Designing a minibinder against Pseudomonas Lar

The starting design was a 67-residue minibinder with strands and a helix, and the model could not place it with confidence anywhere on its target, the restriction alleviation protein Lar from Pseudomonas. Every structure and every effect on binding described here came from computation, not experiment.

Target sequence, possibly one domain of the protein: MSGHGELEPCPYCGGHANLSKIGRDWYRIAADHVTGCPLEDFELDCPQSDDQLPLLLRDWNTRVDRRPANCAEKCDQLKAEIAGLKTGYEAYEAQNAALKAEVEALRKTAPSSEVVWCACGDGHAANSYGAGFMAANNGVCENCDAATGKGERS

Starting binder sequence: ERKFRIHRIKAKFRRPKPGDDEAYNSLTVTFVDDNGEKYTKEYAFPADASLSDALEFFLDIVDEYLV

A model of the two together, with the target as the first chain:
């Protein structure tokens, strides 16, 4: 009991944090967030066990506590990863939109749109990832393309 | 062209169960756009990764995406 620290408040909104049991299996740290807090929907759980709870409490109390050298290096690495994911997400959205338009055009001209067949004999639903890949890759599915060493086309 | 915006980000961070050999922390982030469409992304962290690492990562996502 003594030597057990209090939970720090939410670092973003300052809401009071508390520990609770969720059923028989989980502990949860939650906070009384101010409306609009970005952590309002953040859920933090650990198993109800002696070795996991202390880790959860320690990490909550020491997170984002502005350790400049350690935090700065980790933050730089995570920021680079976020930038890459953001770029990839935007590229994915653009690719999805282009594939969606291509599928619509093919449906207007194709006699059947339910299954698209690879030269290897595999069938893919017309609006599936595999069908989109084949439509952009001269009718060769991703698995066959990887096996032949064919790369990206333009 | 439709401007893509993330209206809300929901995240769940769960520590691994005791005794799992290949256990890892997972951070599941759900993006909700203006149309109510949900996009879920899972990020895996080593079992010994700190909550601070996951939270810093989540806060950067919030700063970059949430308006």
């Amino acid at each position: 009991m003594s030597g057990h620290g209090e939970l720090e408040p939410c670092p973003y909104c300052g809401g009071h944090a508390n520990l609770s049991k969720i059923g028989r299996d989980w502990y949860r740290i939650a906070a009384d967030h101010v409306t609009g807090c970005p952590l309002e929907d953040f859920e933090l759980d650990c198993p109800q066990s002696d070795d996991q709870l202390p880790l959860l409490l320690r990490d909550w109390n020491t997170r984002v506590d502005r350790r400049p050298a350690n935090c700065a290096e980790k933050c730089d690495q995570l920021k680079a990863e976020i930038a890459g994911l953001k770029t990839g997400y935007e590229a994915y959205e653009a690719q999805n939109a282009a594939l969606k338009a291509e599928v619509e055009a093919l449906r207007k001209t194709a006699p059947s749109s339910e299954v698209v067949w690879c030269a290897c004999g595999d069938g893919h639903a017309a609006n599936s990832y595999g069908a989109g890949f084949m439509a952009a890759n001269n009718g060769v599915c991703e698995n066959c393309d990887a096996a032949t060493g064919k790369g990206e086309r333009s | 062209e439709r401007k893509f915006r993330i209206h809300r980000i929901k995240a769940k961070f769960r520590r691994p169960k005791p005794g799992d050999d290949e256990a890892y922390n997972s951070l599941t982030v759900t993006f909700v756009d203006d149309n109510g469409e949900k996009y879920t992304k899972e990020y895996a962290f080593p079992a010994d990764a700190s909550l601070s690492d996951a939270l810093e990562f989540f806060l950067d996502i919030v700063d970059e995406y949430l308006v």

Each round edited the working design, meaning the best binder up to that point, and was compared with it.

Round 1 changed A to V at position 11, in the binder's first strand, and L to F at position 27, in its second. Neither old residue had definable contacts. With these edits, engagement with the target was predicted to be impaired. The variant also lacked a reliable pose, so no contacts explained the decline, and it was dropped.

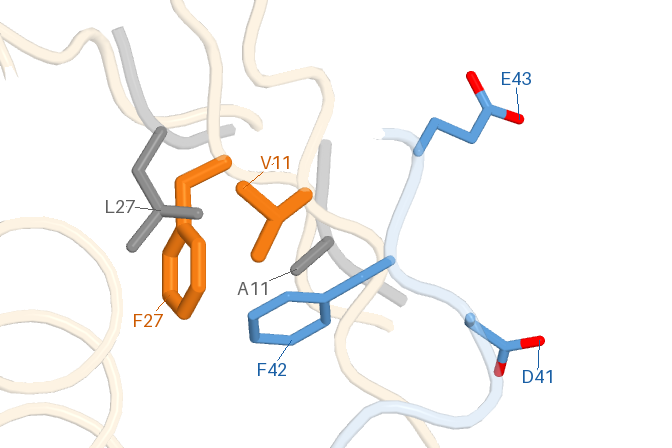
A to V at position 11 and L to F at position 27 with target D41, F42 and E43; in close-ups, old side chains are gray, new ones orange and target residues blue. The close-ups each come from a single predicted structure, whose polar contacts are dashed; the text goes by what most predictions agree on, which may be fewer bonds.

Round 2 changed L to F at position 51, a helix residue with no known partner yet. The variant's predicted binding was judged about equivalent. The larger side chain left the placement just as uncertain, and the starting sequence remained the working design.

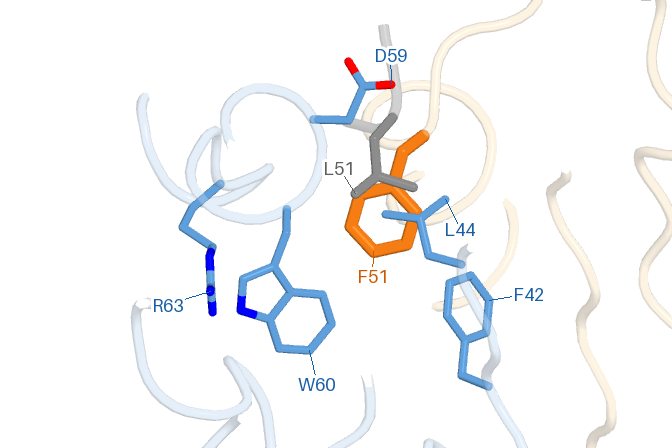
L to F at position 51, with target F42, L44, D59 and W60.

Round 3 changed P to H at position 16 in the first strand, and D to M at position 53 and V to K at position 62 in the helix. None had established contacts. Once these edits were introduced, the modelled interaction strengthened, and all were kept. A pose emerged in which binder K62 hydrogen-bonded to the backbone of target P38, binder H16 grazed target P47 and Q52, and binder M53 had no consistent partner. The new bond may have helped anchor the helix, and removing proline may have eased strand pairing, but neither was tested alone.

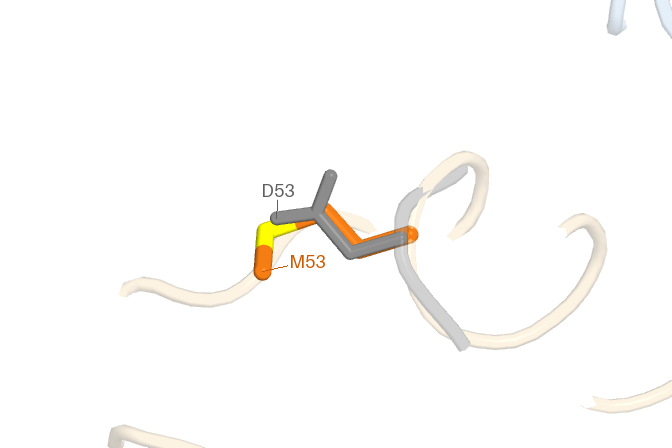
D to M at position 53, with no target residue near enough to draw.

Round 4 changed R to Q at positions 14 and 15. Binder R14 had rested against target W26 and D45, forming a salt bridge with D45 despite the like charge of nearby target R28. Binder R15 had paired its backbone with target D45, packed against C46, hydrogen-bonded to Q52 and formed a salt bridge with D59. Bearing these substitutions, the binder was expected to bind less strongly, and they were discarded. The pose became uncertain. Glutamine can make hydrogen bonds but has no charge, so losing the salt bridges was a likely cause.

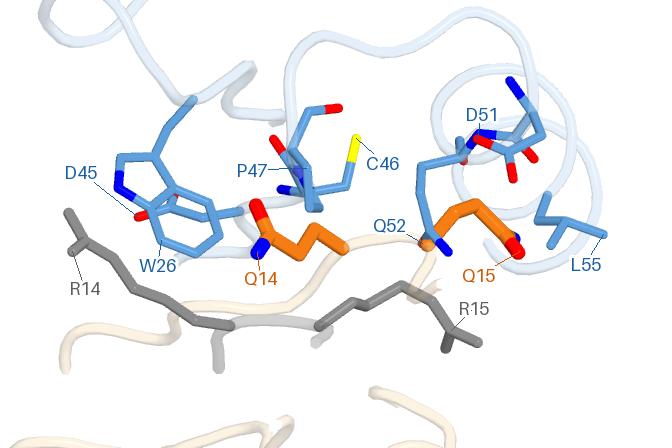
R to Q at positions 14 and 15, with target W26, D45, C46 and Q52.

Round 5 changed L to A at position 51, where the leucine had packed against target F42, L44 and D59. Relative to the working design, predicted affinity was raised, and the edit was carried forward. Binder A51 still touched target L44 and D59 and added a hydrogen bond from its backbone to D59, although binder F13 lost contact with target F42. The smaller side chain probably let the helix settle closer, a reminder that more hydrophobic bulk does not always improve a fit.

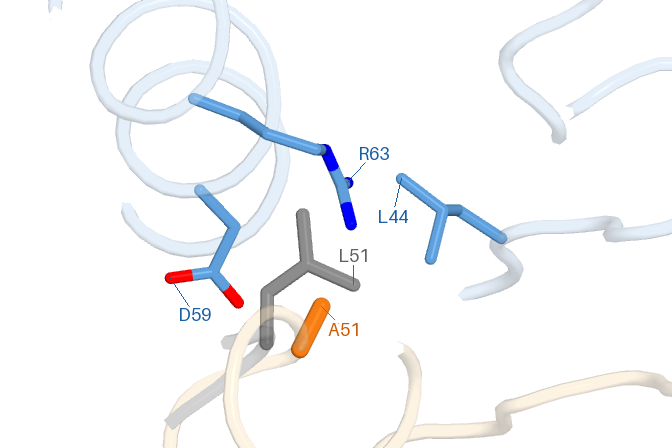
L to A at position 51, with target L44, D59 and R63.

Round 6 changed A to L at position 11 and A to M at position 44, in the third strand. Binder A11 had made backbone hydrogen bonds with target D41 and E43 and packed against F42, while binder A44 had no regular partner. With these edits, computed affinity fell sharply, and neither was kept. No dependable pose remained. Leucine may have crowded the junction where binder and target strands paired, though the methionine could also have contributed.

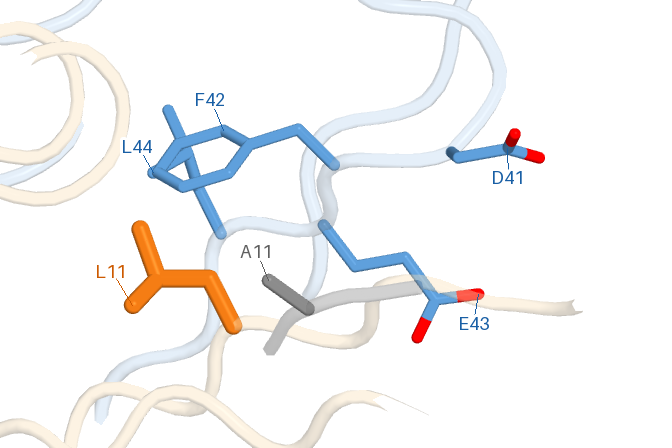
A to L at position 11, with target D41, F42, E43 and L44.

Round 7 changed A to W at position 11, in that same junction, and L to D at position 55, where the binder's helix had rested on target L39 and F42. Engagement was predicted to be severely impaired, so the working design stood. The model could no longer place the binder. Tryptophan was plausibly too large, and burying aspartate against a hydrophobic patch would be costly.

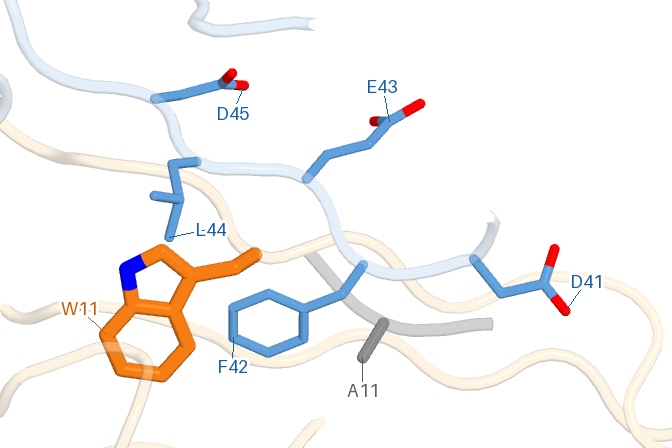
A to W at position 11, with target D41 through D45.

Round 8 changed R to N at position 8, R to I at position 15 and A to R at position 51. Binder R8 had formed a salt bridge with target D41. Binder R15 had its earlier contacts and also lay against target L55 and L56, while binder A51 sat against target L44 and D59. Predicted binding was judged far worse, and the variant was set aside. It had no trustworthy pose, perhaps because it removed salt bridges while putting a long side chain where alanine had fitted.

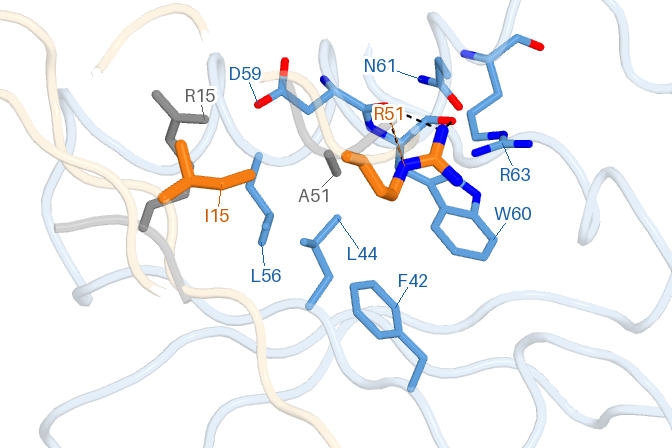
R to I at position 15 and A to R at position 51, with target F42, L44, L56, D59 and W60.

Round 9 changed R to K at position 14, S to T at position 50 and F to P at position 58. Binder R14 had engaged target W26 and D45, the loop residue S50 had brushed target D59, and binder F58 had packed against target D41 and F42. Once these edits were introduced, the modelled interaction weakened greatly, and they were abandoned. The pose was lost. Proline was the likeliest culprit, since it disrupts helices and here displaced an aromatic contact, but the milder edits could not be cleared.

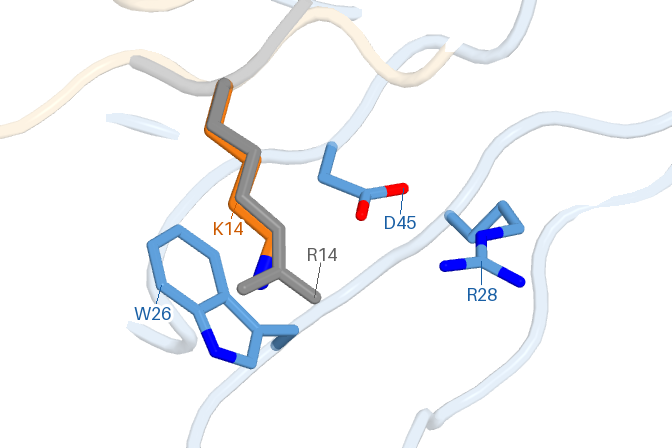
R to K at position 14, with target W26, R28 and D45.

Round 10 changed D to P at position 60, where the binder's aspartate had lain against target K79 in a salt bridge. Bearing this substitution, the binder was expected to bind less strongly, so D60 stayed. The variant had no settled placement. Proline both removed the charge and probably distorted the helix, so the value of the salt bridge itself remained open.

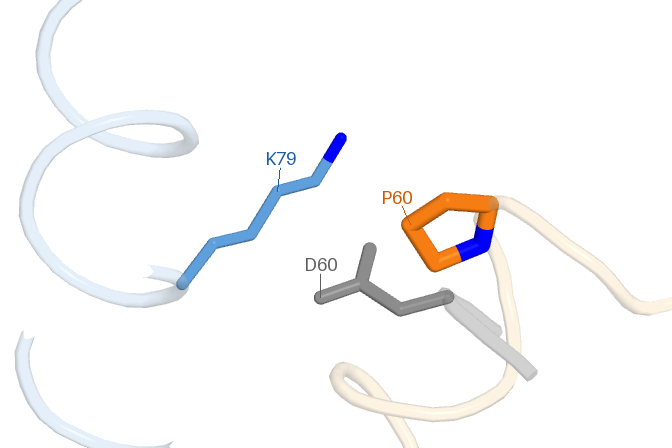
D to P at position 60, with target K79.

Round 11 changed K to V at position 12 and L to M at position 55. Binder K12 had packed against target D45 while lying near the positive target R28, and binder L55 had touched target L39 and F42. Predicted affinity was raised substantially, and both edits joined the working design. Binder V12 kept the D45 contact without the charge clash, and binder M55 reached target W60 as well as L39 and F42. Binder F13 regained target F42, binder F58 gained L39, and binder L59 gained Y12. Valine suits strands and flexible methionine adapts to uneven hydrophobic surfaces, so either or both may have improved the seating.

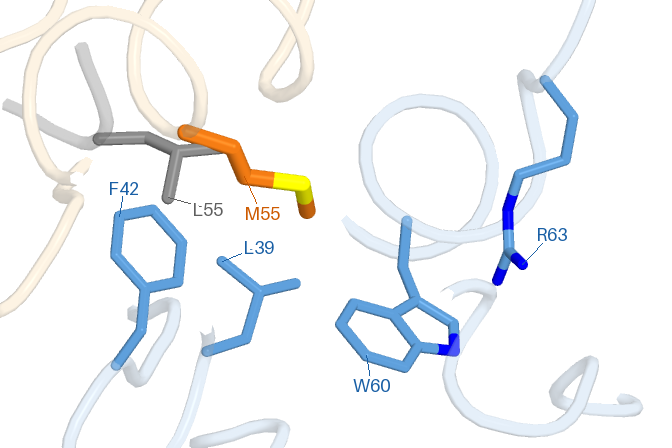
L to M at position 55, with target L39, F42 and W60.

Round 12 changed S to W at position 50, which had lightly touched target D59, and M to R at position 53, which by then packed against target C71. With these edits, computed affinity fell steeply, and both were rejected. No convincing pose survived. Tryptophan may have crowded the loop, or arginine may have suited a nonpolar contact poorly.

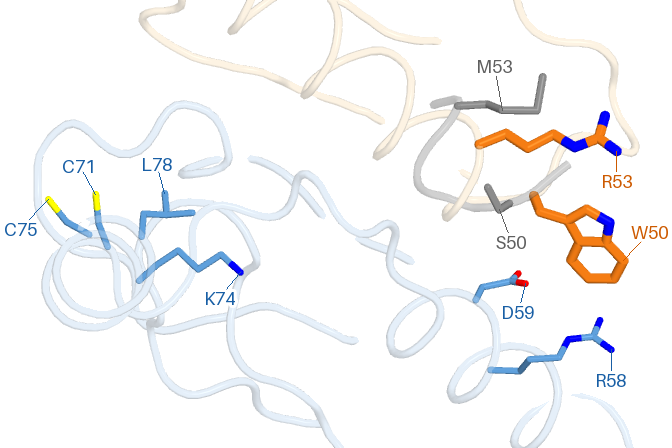
S to W at position 50 and M to R at position 53, with target D59, C71, C75 and L78.

Round 13 changed E to R at position 56, a helix residue that had only skimmed target R67. Engagement was predicted to be roughly preserved, and the working design kept E56. The new arginine lay close to the like charge of target R67 at little apparent cost, suggesting a peripheral position.

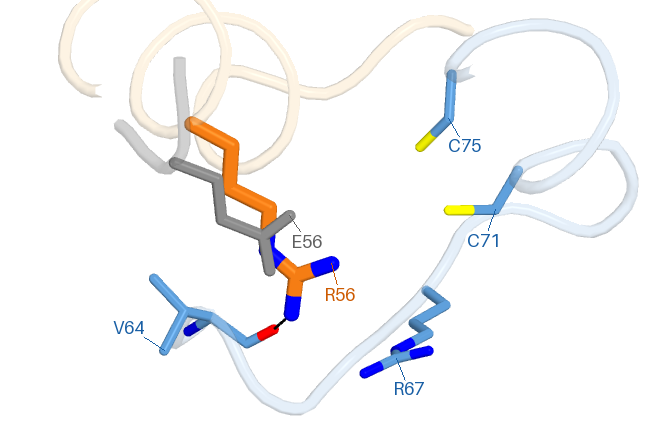
E to R at position 56, with target V64, R67 and C71.

Round 14 changed L to M at position 59, where the leucine had packed against target Y12, P38 and L39. The variant's predicted binding was judged better, and it became the working design. Binder M59 touched the same residues, but the pose shifted. The contacts alone did not explain the gain, though an unbranched side chain may have allowed a more comfortable fit.

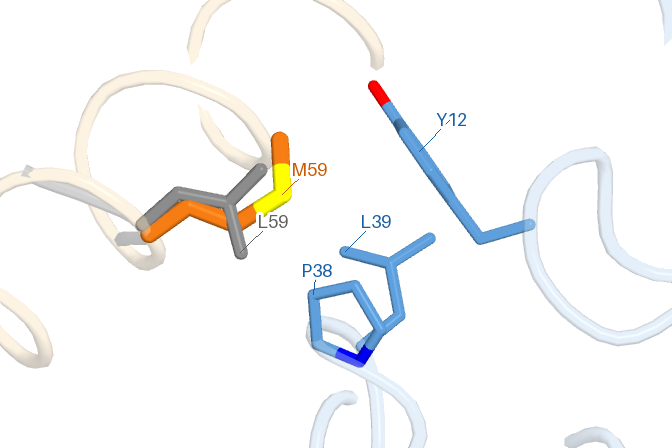
L to M at position 59, with target Y12, P38 and L39.

Round 15 changed R to E at position 2, A to P at position 11 and F to D at position 13. Binder R2, in a loop, had no lasting contact. Binder A11 had paired with the target's backbone at D41 and E43, and binder F13 at E43 and D45, with both touching target F42 and F13 also touching L44. Once these edits were introduced, the modelled interaction weakened drastically, and none was retained. The binder could not be placed reliably. Proline lacks the backbone hydrogen used in strand pairing, and aspartate put a negative charge among hydrophobic and acidic residues, so either could have undone the pairing.

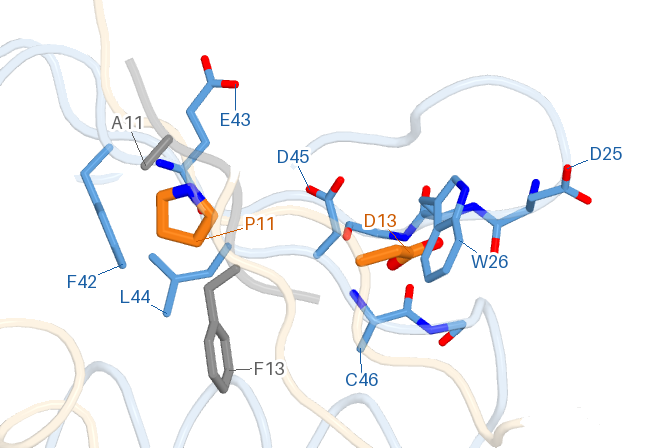
F to D at position 13 and A to P at position 11, with target F42, E43, L44 and D45.

Round 16 changed V to A at position 12, F to Y at position 45 in the third strand, and S to T at position 50. Only binder V12 had a steady contact, with target D45. Bearing these substitutions, the binder was expected to bind less strongly, and they were not adopted. In a shifted pose, binder A12 merely grazed target E43 and D45, binder Y45 met target L78, and binder T50 stayed free. Poorer packing at position 12 may have outweighed the new contact.

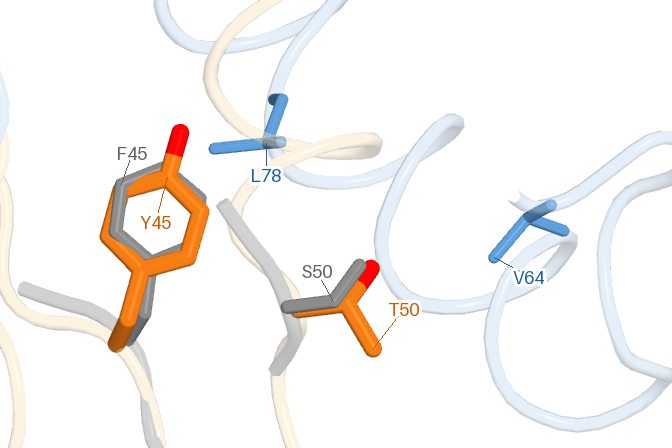
F to Y at position 45 and S to T at position 50, with target V64 and L78.

Round 17 changed R to L at position 8, I to V at position 9 and K to R at position 41. Binder R8 had formed its salt bridge with target D41, binder I9 had brushed target E40 and D41, and binder K41, in the third strand, had no fixed partner. Predicted affinity was lowered greatly, and the edits were discarded. The pose moved, leaving binder L8 and V9 in faint contact with target D41 and binder R41 still free. Binder K10 traded its packing on target D41 for a salt bridge with E43, close to the positive R28, and binder R15 gained a hydrogen bond to target Q52. These gains apparently did not offset the loosened hold on D41.

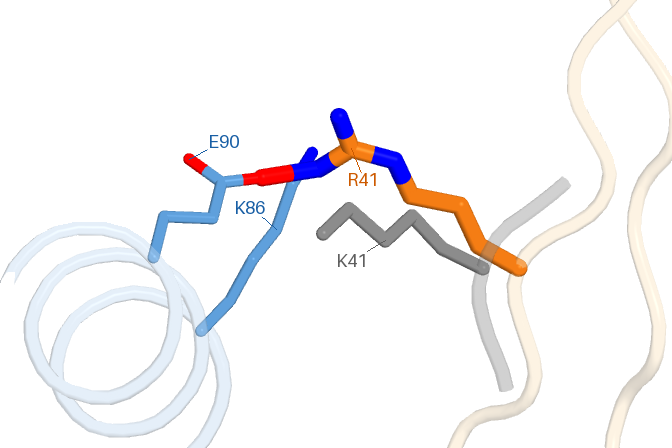
K to R at position 41, with target K86 and E90.

Round 18 changed D to E at position 34, in a loop, and E to R at position 56. Neither residue had a persistent contact at this stage. With these edits, computed affinity stayed about where it was, so the working design was unchanged. Both new side chains remained free, which probably explained the tolerance, and a new contact between binder F31 and target Y89 brought no evident benefit.

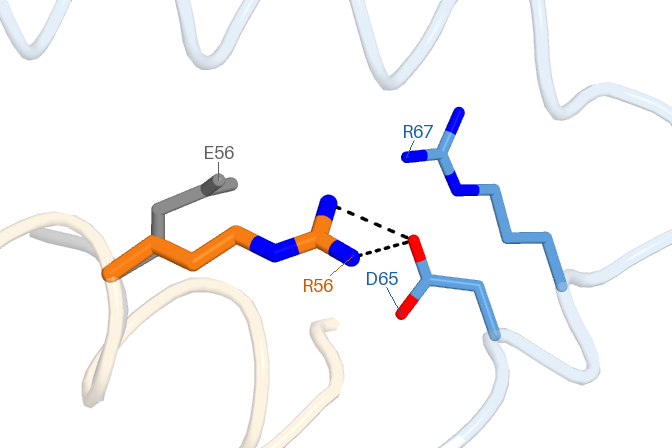
E to R at position 56, with target D65 and R67.

The best design overall was the one from round 14, which had a confidently modelled interface and was predicted to bind far better than the start. Its edited residues were V12, H16, A51, M53, M55, M59 and K62.

Final binder sequence: ERKFRIHRIKAVFRRHKPGDDEAYNSLTVTFVDDNGEKYTKEYAFPADASASMAMEFFMDIKDEYLV

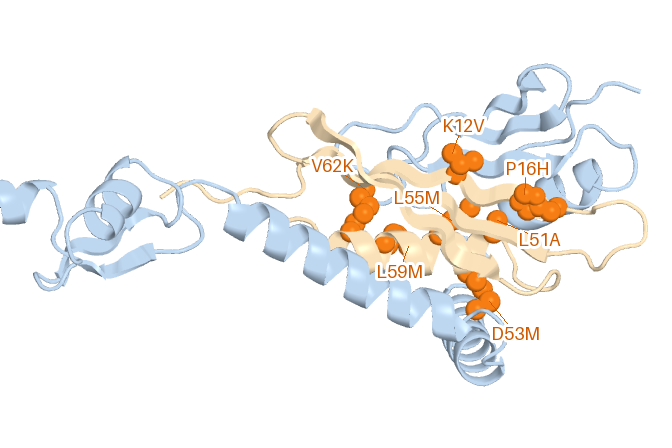
The whole final complex, with the target pale blue, the binder pale orange and side chains that differ from the start as orange spheres.

The predictions favored a binder whose first strand paired with the target's backbone from D41 to D45, with a small alanine at position 11, valine at 12 and phenylalanine at 13. They favored arginines at binder positions 8, 14 and 15, facing target D41, D45 and D59 respectively. Beside that strand, they favored a helix with a small residue at 51, flexible methionines at 55 and 59 and phenylalanine at 58, together covering target Y12, P38, L39, F42, L44 and W60. Binder L27 added packing on target F42. Further support appeared to come from binder M53 on target L78, binder D60 paired with target K79, and hydrogen bonds from binder S52 and K62 to the backbone of target T62 and P38. Binder positions 34 and 56 seemed tolerant.

The predictions disfavored variants with bulk at binder position 11, proline in the pairing strand or the helix, charge on the hydrophobic face, or loss of the salt-bridging arginines, and hinted against a positive charge near target R28 at binder position 12. Most of these lessons came from combined edits, so the clearest single-edit preferences were alanine over leucine at 51, methionine over leucine at 59 and aspartate over proline at 60.